# Editing a minibinder against nucleoside triphosphatase nudI

The target is nucleoside triphosphatase nudI from Hyphomicrobiales.

Target sequence: MSEPVVTASALLVNESGQVLFGLRADWKKAWPGHWDAIGGRVEPDETPDDAMGREVHEEAGVMPTEFLWLDCVPERRPDVYGDALHHVYAVTAWTGGVPESVCDEHTEIGWFAPEELDALTNLADIDYVRLAGVATRQRQAVSGG

Starting binder sequence: LERFRPDERPKPPPGHRLVVFMDRRPAENGNPDEYDVYYNYYAYDPDDDTYTLLHVHPVRRARRR

All structures and outcomes here are a model's predictions, and none has been tested by experiment.

## Trial 1

What happens if the starting binder takes Val20Ile in its first strand and His57Gly in its third? By the model, it becomes much less likely to bind. Val20 pairs its backbone with target Phe67 and rests against that residue, while binder His57 hydrogen-bonds to target Asp50. Glycine cannot supply that side-chain bond, and isoleucine may crowd the strand pairing, but the variant has no reliable pose to check either idea against. The starting binder remains the working design.

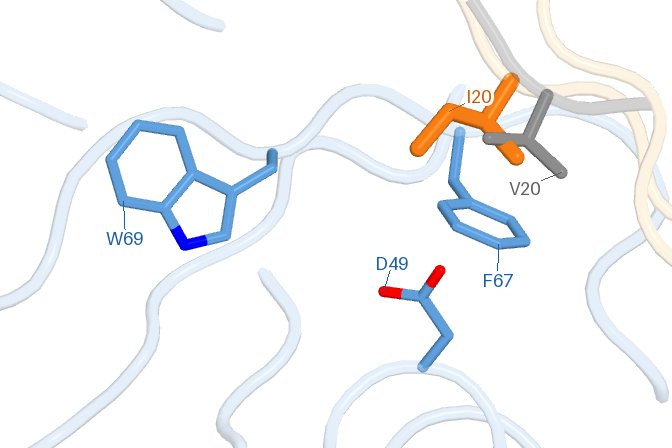
Val20Ile near target Asp49, Phe67 and Trp69, with the old side chain gray, the new one orange and target residues blue. These views use one predicted model apiece and draw its polar contacts as dashes; the description keeps to bonds found in a majority of the models.

## Trial 2

How does the binder fare with Arg9Val and Arg24Pro? Predicted binding is far less likely. From a loop, Arg9 forms a salt bridge with target Asp49, lies against Trp69 and hydrogen-bonds to Tyr89. Arg24, in the first strand, hydrogen-bonds to target Thr95. Valine has neither arginine's reach nor its charge, and proline can distort a strand, so either edit could explain why no clear pose emerges.

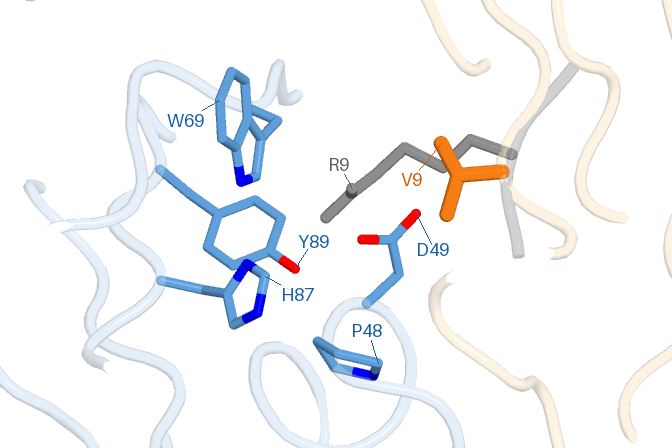
Arg9Val overlaid on the earlier pose, with target Pro48, Asp49, Trp69, His87 and Tyr89.

## Trial 3

What about Arg24Glu, Tyr39Ser and Val59Arg together? The model finds this binder less likely to bind, and its placement is uncertain. In the working design, Arg24 bonds to target Thr95, second-strand Tyr39 covers target Asp49 and Phe67, and third-strand Val59 sits against target Asp50. Serine probably leaves the tyrosine's space unfilled. An arginine near Asp50 looks attractive, but any benefit is hidden in the combination.

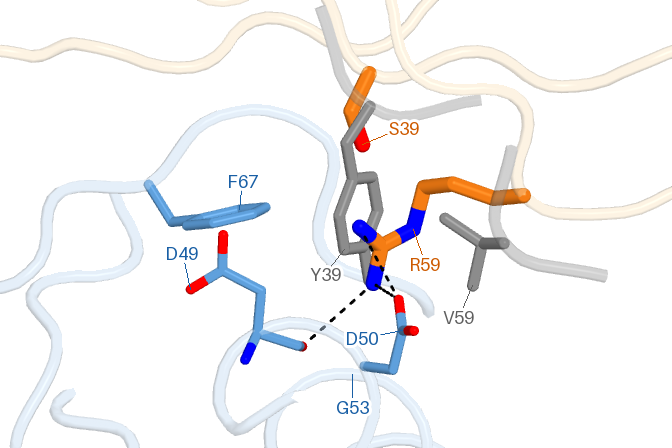
Val59Arg and Tyr39Ser with target Asp49, Asp50, Gly53 and Phe67.

## Trial 4

What does Arg61Tyr do by itself in the binder's third strand? It makes binding much less likely, according to the model. Arg61 has no lasting contact with the target, yet replacing it leaves the binder without a dependable pose. The contacts do not explain this result.

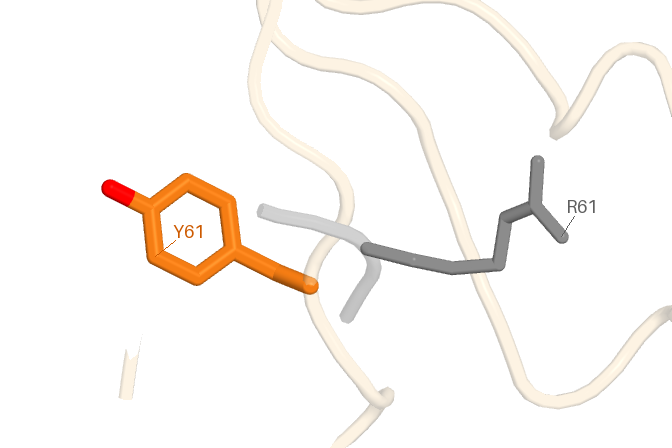
Arg61Tyr superimposed on the earlier pose, with no target residue near enough to draw.

## Trial 5

Suppose the first strand takes Val20Glu, Phe21Leu and Met22Ser: what follows? A binder far less likely to bind, by the model. Val20 and Met22 make backbone hydrogen bonds with target Phe67 and Thr65 respectively, and Phe21 leans on target Glu66 between them. Backbone bonds still depend on side chains that favor a strand and shield it from water. Glutamate and serine may do that poorly, though the variant's pose is too uncertain to tell.

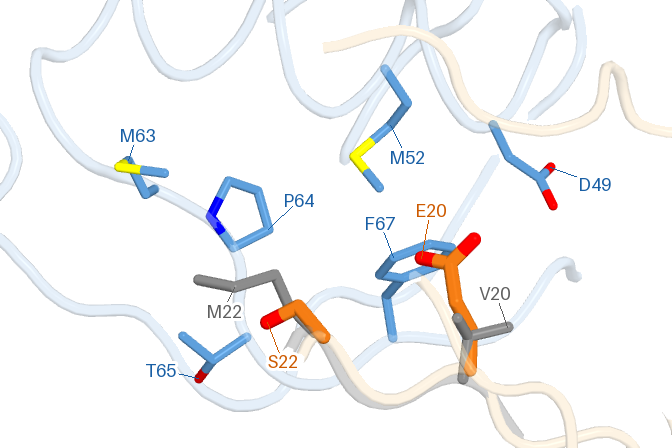
Met22Ser and Val20Glu on the earlier pose, with target Asp49, Met52, Met63, Pro64, Thr65 and Phe67.

## Trial 6

Where do the loop edits Glu8Asn and Arg9Val lead? The design is less likely to bind in the prediction, with no settled pose. Glu8 has no regular partner on the target, whereas Arg9 engages target Asp49, Trp69 and Tyr89. Arg9Val has now accompanied a setback with different companions, which suggests that the arginine matters without isolating its effect.

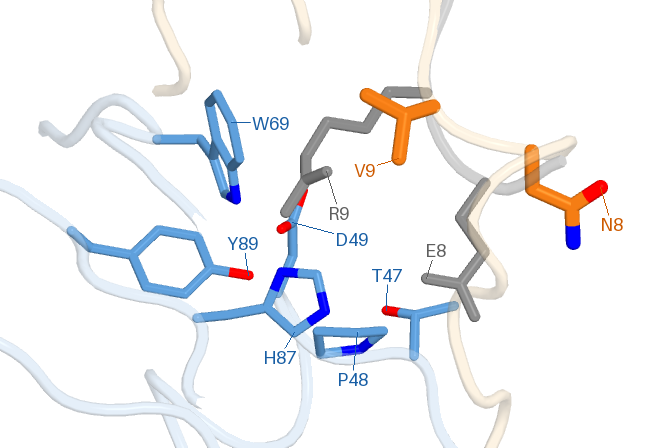
Arg9Val and Glu8Asn on the earlier pose, with target Thr47, Pro48, Asp49, Trp69, His87 and Tyr89.

## Trial 7

What should we expect from Arg24Phe, Tyr41Trp and Tyr51Leu? The modelled chance of binding drops sharply, and the binder cannot be placed reliably. Phenylalanine cannot reproduce Arg24's hydrogen bond to target Thr95. Second-strand Tyr41 bonds to target Asp49, and tryptophan brings more bulk without the hydroxyl. Third-strand Tyr51 only grazes target Val142, although it could matter to the binder's own fold.

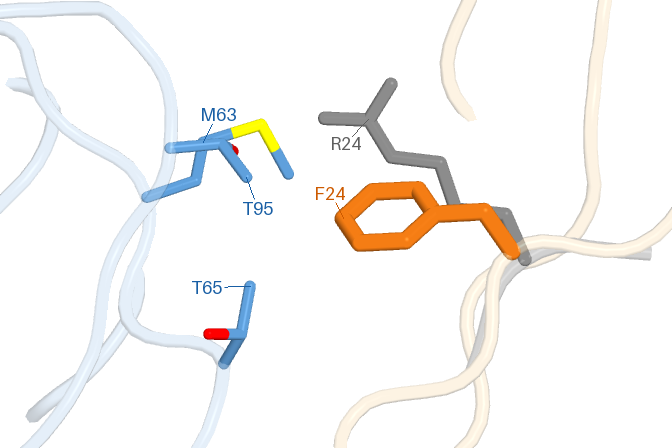
Arg24Phe overlaid on the earlier pose beside target Met63, Thr65 and Thr95.

## Trial 8

How do Glu8Lys, Arg9Glu and Tyr39Phe play out? The model rates the variant less likely to bind and gives it no firm pose. Reversing the loop charges puts an acid where Arg9 pairs with target Asp49, so repulsion is a plausible cause. Phenylalanine retains the ring that Tyr39 sets against target Asp49 and Phe67, but the effect of losing the hydroxyl cannot be separated out.

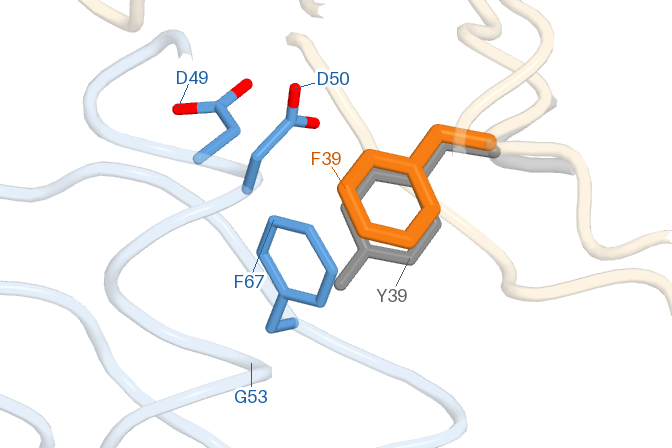
Tyr39Phe on the earlier pose, with target Asp49, Asp50, Gly53 and Phe67.

## Trial 9

What comes of Arg5Gly, Leu18Ser and Arg24Pro? Binding becomes less likely, by the model. Loop residue Arg5 has no stable target contact, first-strand Leu18 just brushes target Leu68, and Arg24 bonds to target Thr95. With no trustworthy new pose, we can only infer that losing this bond, or unsettling the strand with serine and proline, is costly.

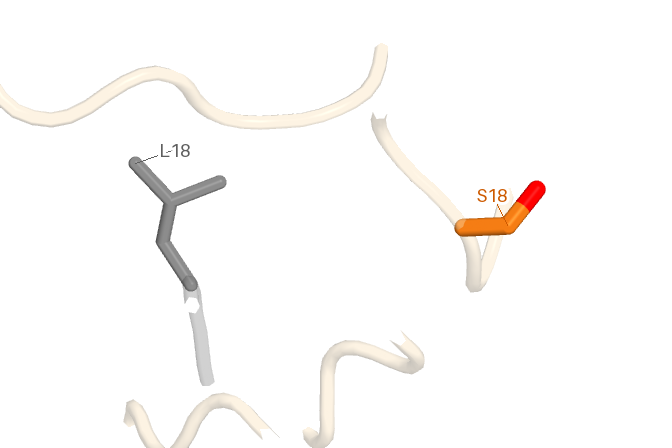
Leu18Ser laid over the earlier pose, with no target residue within drawing range.

## Trial 10

And if Tyr39Ser is paired with Arg60Lys? The binder is predicted to be much less likely to bind, and its position is unresolved. Third-strand Arg60 scarcely reaches target Met63, and lysine preserves its charge. Removing Tyr39's ring from target Asp49 and Phe67 is the larger chemical change and the likelier cause, though it is not tested alone.

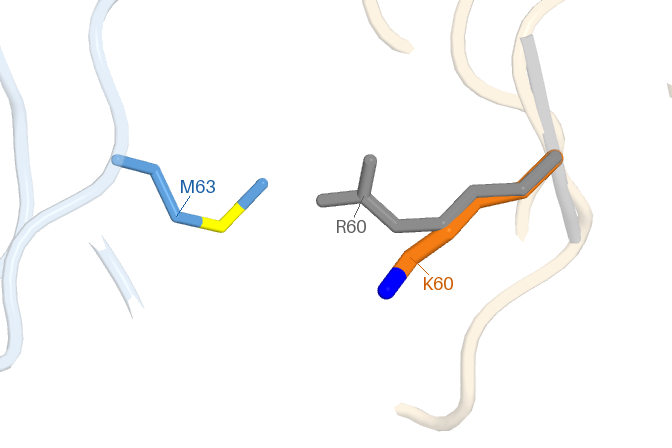
Arg60Lys superimposed on the earlier pose next to target Met63.

## Trial 11

What is the effect of Arg9Leu with Tyr51Lys? In the model, binding is far less likely and no convincing pose appears. Leucine might still lie against target Trp69, but it cannot replace Arg9's salt bridge to target Asp49 or hydrogen bond to Tyr89. Tyr51 has only a glancing contact with target Val142, so any cost of lysine there may arise within the binder.

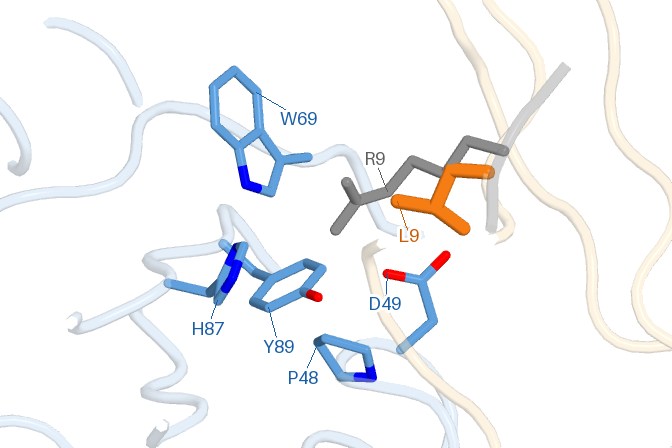
Arg9Leu on the earlier pose, among target Pro48, Asp49, Trp69, His87 and Tyr89.

## Trial 12

How does the binder respond to Arg24Pro and Ala62Arg? It is less likely to bind, the model says, and its pose is doubtful. Third-strand Ala62 has no persistent target contact to lose. Proline gives up Arg24's bond to target Thr95 and lacks a backbone NH, which may suit this strand poorly. Every variant carrying it has fallen back, always alongside other edits.

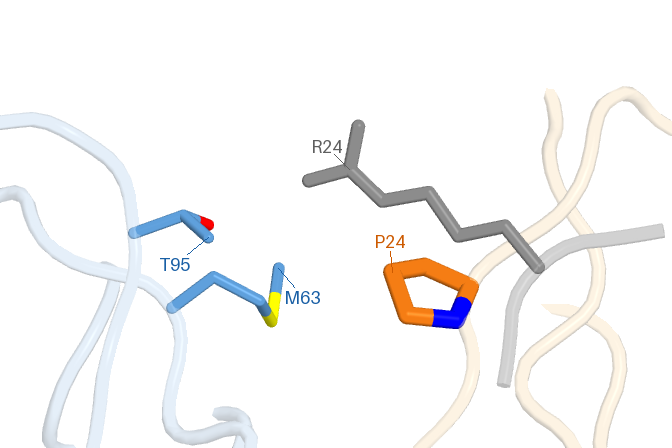
Arg24Pro with target Met63 and Thr95.

## Trial 13

What happens with Arg24Trp and Val59Tyr? By the model, the binder is more likely to bind, and it becomes the working design. The pose shifts. In place of arginine's bond to target Thr95, Trp24 lies against target Gly53, Met63 and Pro64 and hydrogen-bonds to the backbone of Pro64. Glycine leaves room on the target helix for a broad ring, and tryptophan offers an NH donor that the phenylalanine of trial 7 lacks.

Tyr59 holds no steady contact where Val59 met target Asp50, and binder His57 loses its bond to that aspartate. Meanwhile binder Val19 gains contact with target Glu66, and binder Met22 with target Pro64 and Phe67. Trp24 looks like the main contributor, but the edits are not separated.

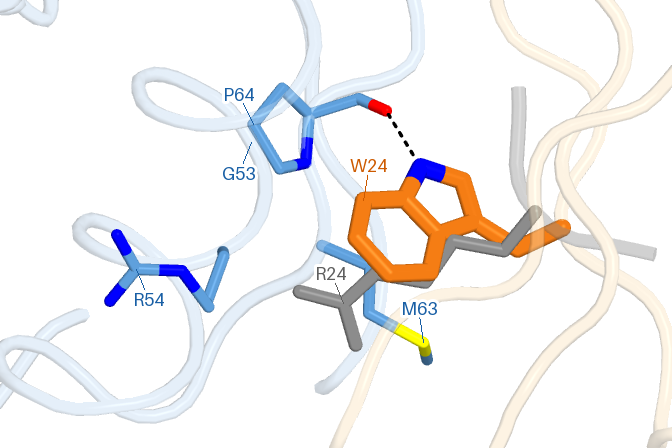
Arg24Trp with the old binder laid onto the new pose, beside target Gly53, Arg54, Met63 and Pro64.

## Trial 14

What does Arg61Tyr do on this working design? It makes the binder much more likely to bind, by the model, and is carried forward. Where Arg61 had no steady partner, Tyr61 lies along Arg54, His57 and Glu58 of the target helix and hydrogen-bonds to that histidine.

The pose shifts again. Binder Trp24 reaches target His57, binder Tyr39 trades a hydrogen bond with target Asp50 for one with the backbone of Asp49, and binder His57 regains its bond to target Asp50. Binder Tyr35 loses contact with target His57.

The same edit was a large setback in trial 4, so its value depends on the edits at 24 and 59. Presumably the pose they produce brings the tyrosine within reach of the helix.

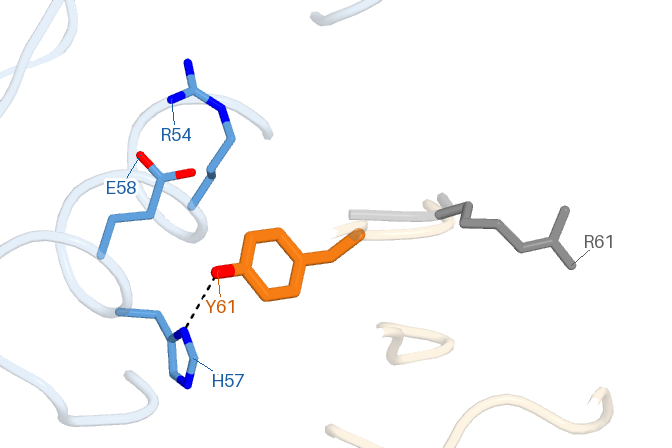
Arg61Tyr with target Arg54, His57 and Glu58.

## Trial 15

What do Glu8Gln and Leu18Val bring? The model finds the binder about as likely to bind as before, so the working design stays. Glu8's faint contact with target Thr47 disappears, and Val18 skims target Leu68 just as leucine does. These mild edits probably sit too far toward the edge of the interface to matter much.

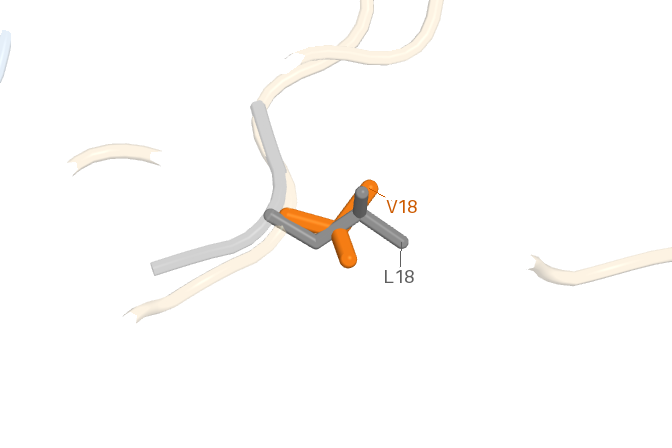
Leu18Val, with no target residue close enough to show.

## Trial 16

How about Lys11Asp, Val20Ile and Trp24Pro? Binding is far less likely in the prediction, with no reliable pose. Loop residue Lys11 has no consistent target contact, and Val20 pairs with target Phe67. Proline cannot cover target Gly53, His57, Met63 and Pro64 as Trp24 does, making it the leading suspect, although Val20Ile also appears in the setback of trial 1.

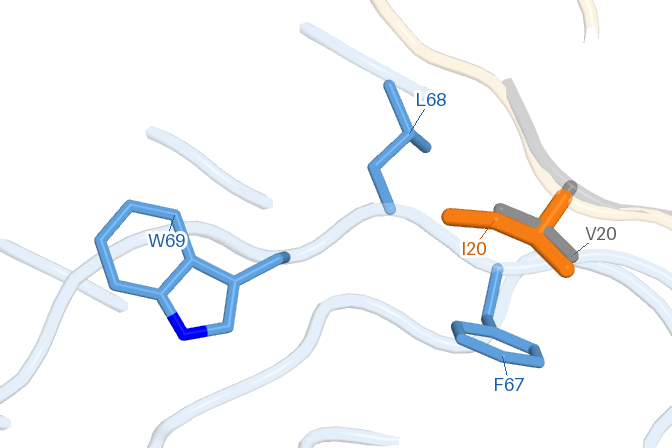
Val20Ile beside target Phe67, Leu68 and Trp69.

## Trial 17

What follows from Met22Gln and Tyr41Lys? The computed likelihood of binding falls steeply, and the pose becomes uncertain. Met22 nestles against target Pro64, Thr65 and Phe67, a largely nonpolar patch that may suit glutamine's amide poorly. Lysine could in principle pair with target Asp49, but its flexible chain may not replace Tyr41's firmly positioned hydrogen bond.

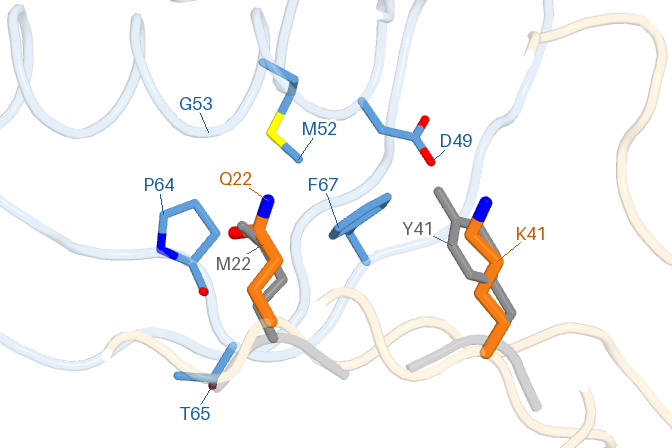
Met22Gln and Tyr41Lys with target Asp49, Met52, Gly53, Pro64, Thr65 and Phe67.

## Trial 18

Where do Phe4Leu, Arg17Asn and Phe21His take the binder? It is more likely to bind, according to the model, and all three edits enter the working design. His21 keeps phenylalanine's contact with target Glu66 and adds a hydrogen bond, a sensible match for an acid. In the loop, Leu4 only brushes target Thr47, whereas Phe4 rested on target Pro48 and His87. First-strand Asn17 gives up arginine's slight contacts with target Gln138 and Ala141.

Elsewhere, binder Arg3 gains a salt bridge with target Asp50 and a hydrogen bond to the backbone of Asp45, while binder Arg64 loses its salt bridge to Asp45. The new polar contacts may outweigh the losses, but no single edit can claim the gain.

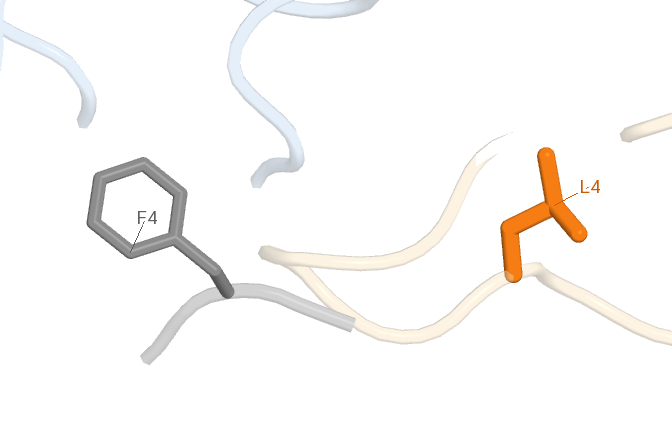
Phe4Leu with the old binder overlaid on the new pose and no target residue near enough to draw.

## Trial 19

What do Pro6Phe and Trp24Asn do together? They leave the binder much less likely to bind, by the model, and neither is kept. Pro6 lightly touches target Glu46, Thr47 and Pro48, and may help shape its loop. Asparagine can donate a hydrogen bond, but seems too small to span target Gly53, His57, Met63 and Pro64 as Trp24 does. The variant has no dependable pose to confirm either reading.

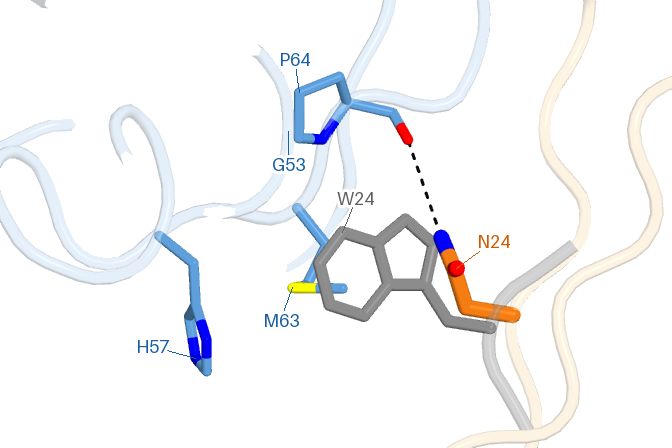
Trp24Asn with target Gly53, His57, Met63 and Pro64.

## What this target wants from a binder

The best design is that of trial 18, carrying Phe4Leu, Arg17Asn, Phe21His, Arg24Trp, Val59Tyr and Arg61Tyr. By the model, it is far more likely to bind than the start, and its interface is predicted with confidence.

Final binder sequence: LERLRPDERPKPPPGHNLVVHMDWRPAENGNPDEYDVYYNYYAYDPDDDTYTLLHVHPYRYARRR

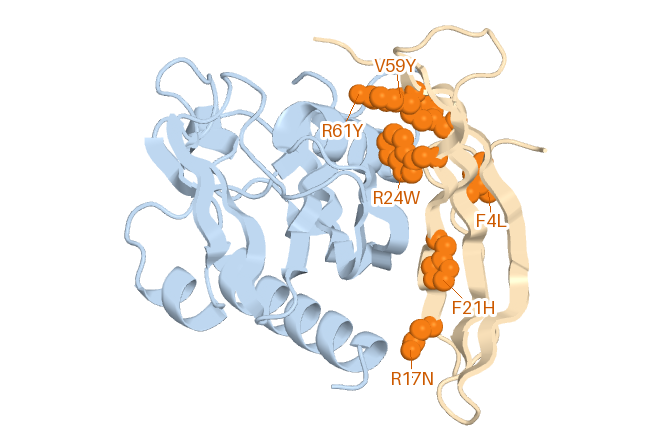
The whole final complex, with the target pale blue, the binder pale orange and side chains that differ from the start as orange spheres.

The predictions favor a binder strand paired with target Thr65 and Phe67, with nonpolar Val20 and Met22 flanking a side chain such as His21 that can hydrogen-bond to target Glu66. They also favor aromatic residues able to form hydrogen bonds: Trp24 between the target's helix and strand, and Tyr61 against target His57. That tyrosine helps only in the design that already has Trp24 and Tyr59.

Around the target's acidic patch, the favored side chains are positive or donate hydrogen bonds. Binder Arg9, Tyr39 and Tyr41 meet target Asp49, while binder Arg3 and His57 meet Asp50. In the final pose, binder Tyr59 bonds to target Glu46, and binder Arg64 pairs with target Glu43 and Glu46, although it sits close to the like charge of target Arg54.

On evidence from combined edits, the predictions argue against replacing binder Arg9 with a nonpolar or acidic residue, shrinking Tyr39 or Trp24, putting proline at position 24, or making positions 20 and 22 polar.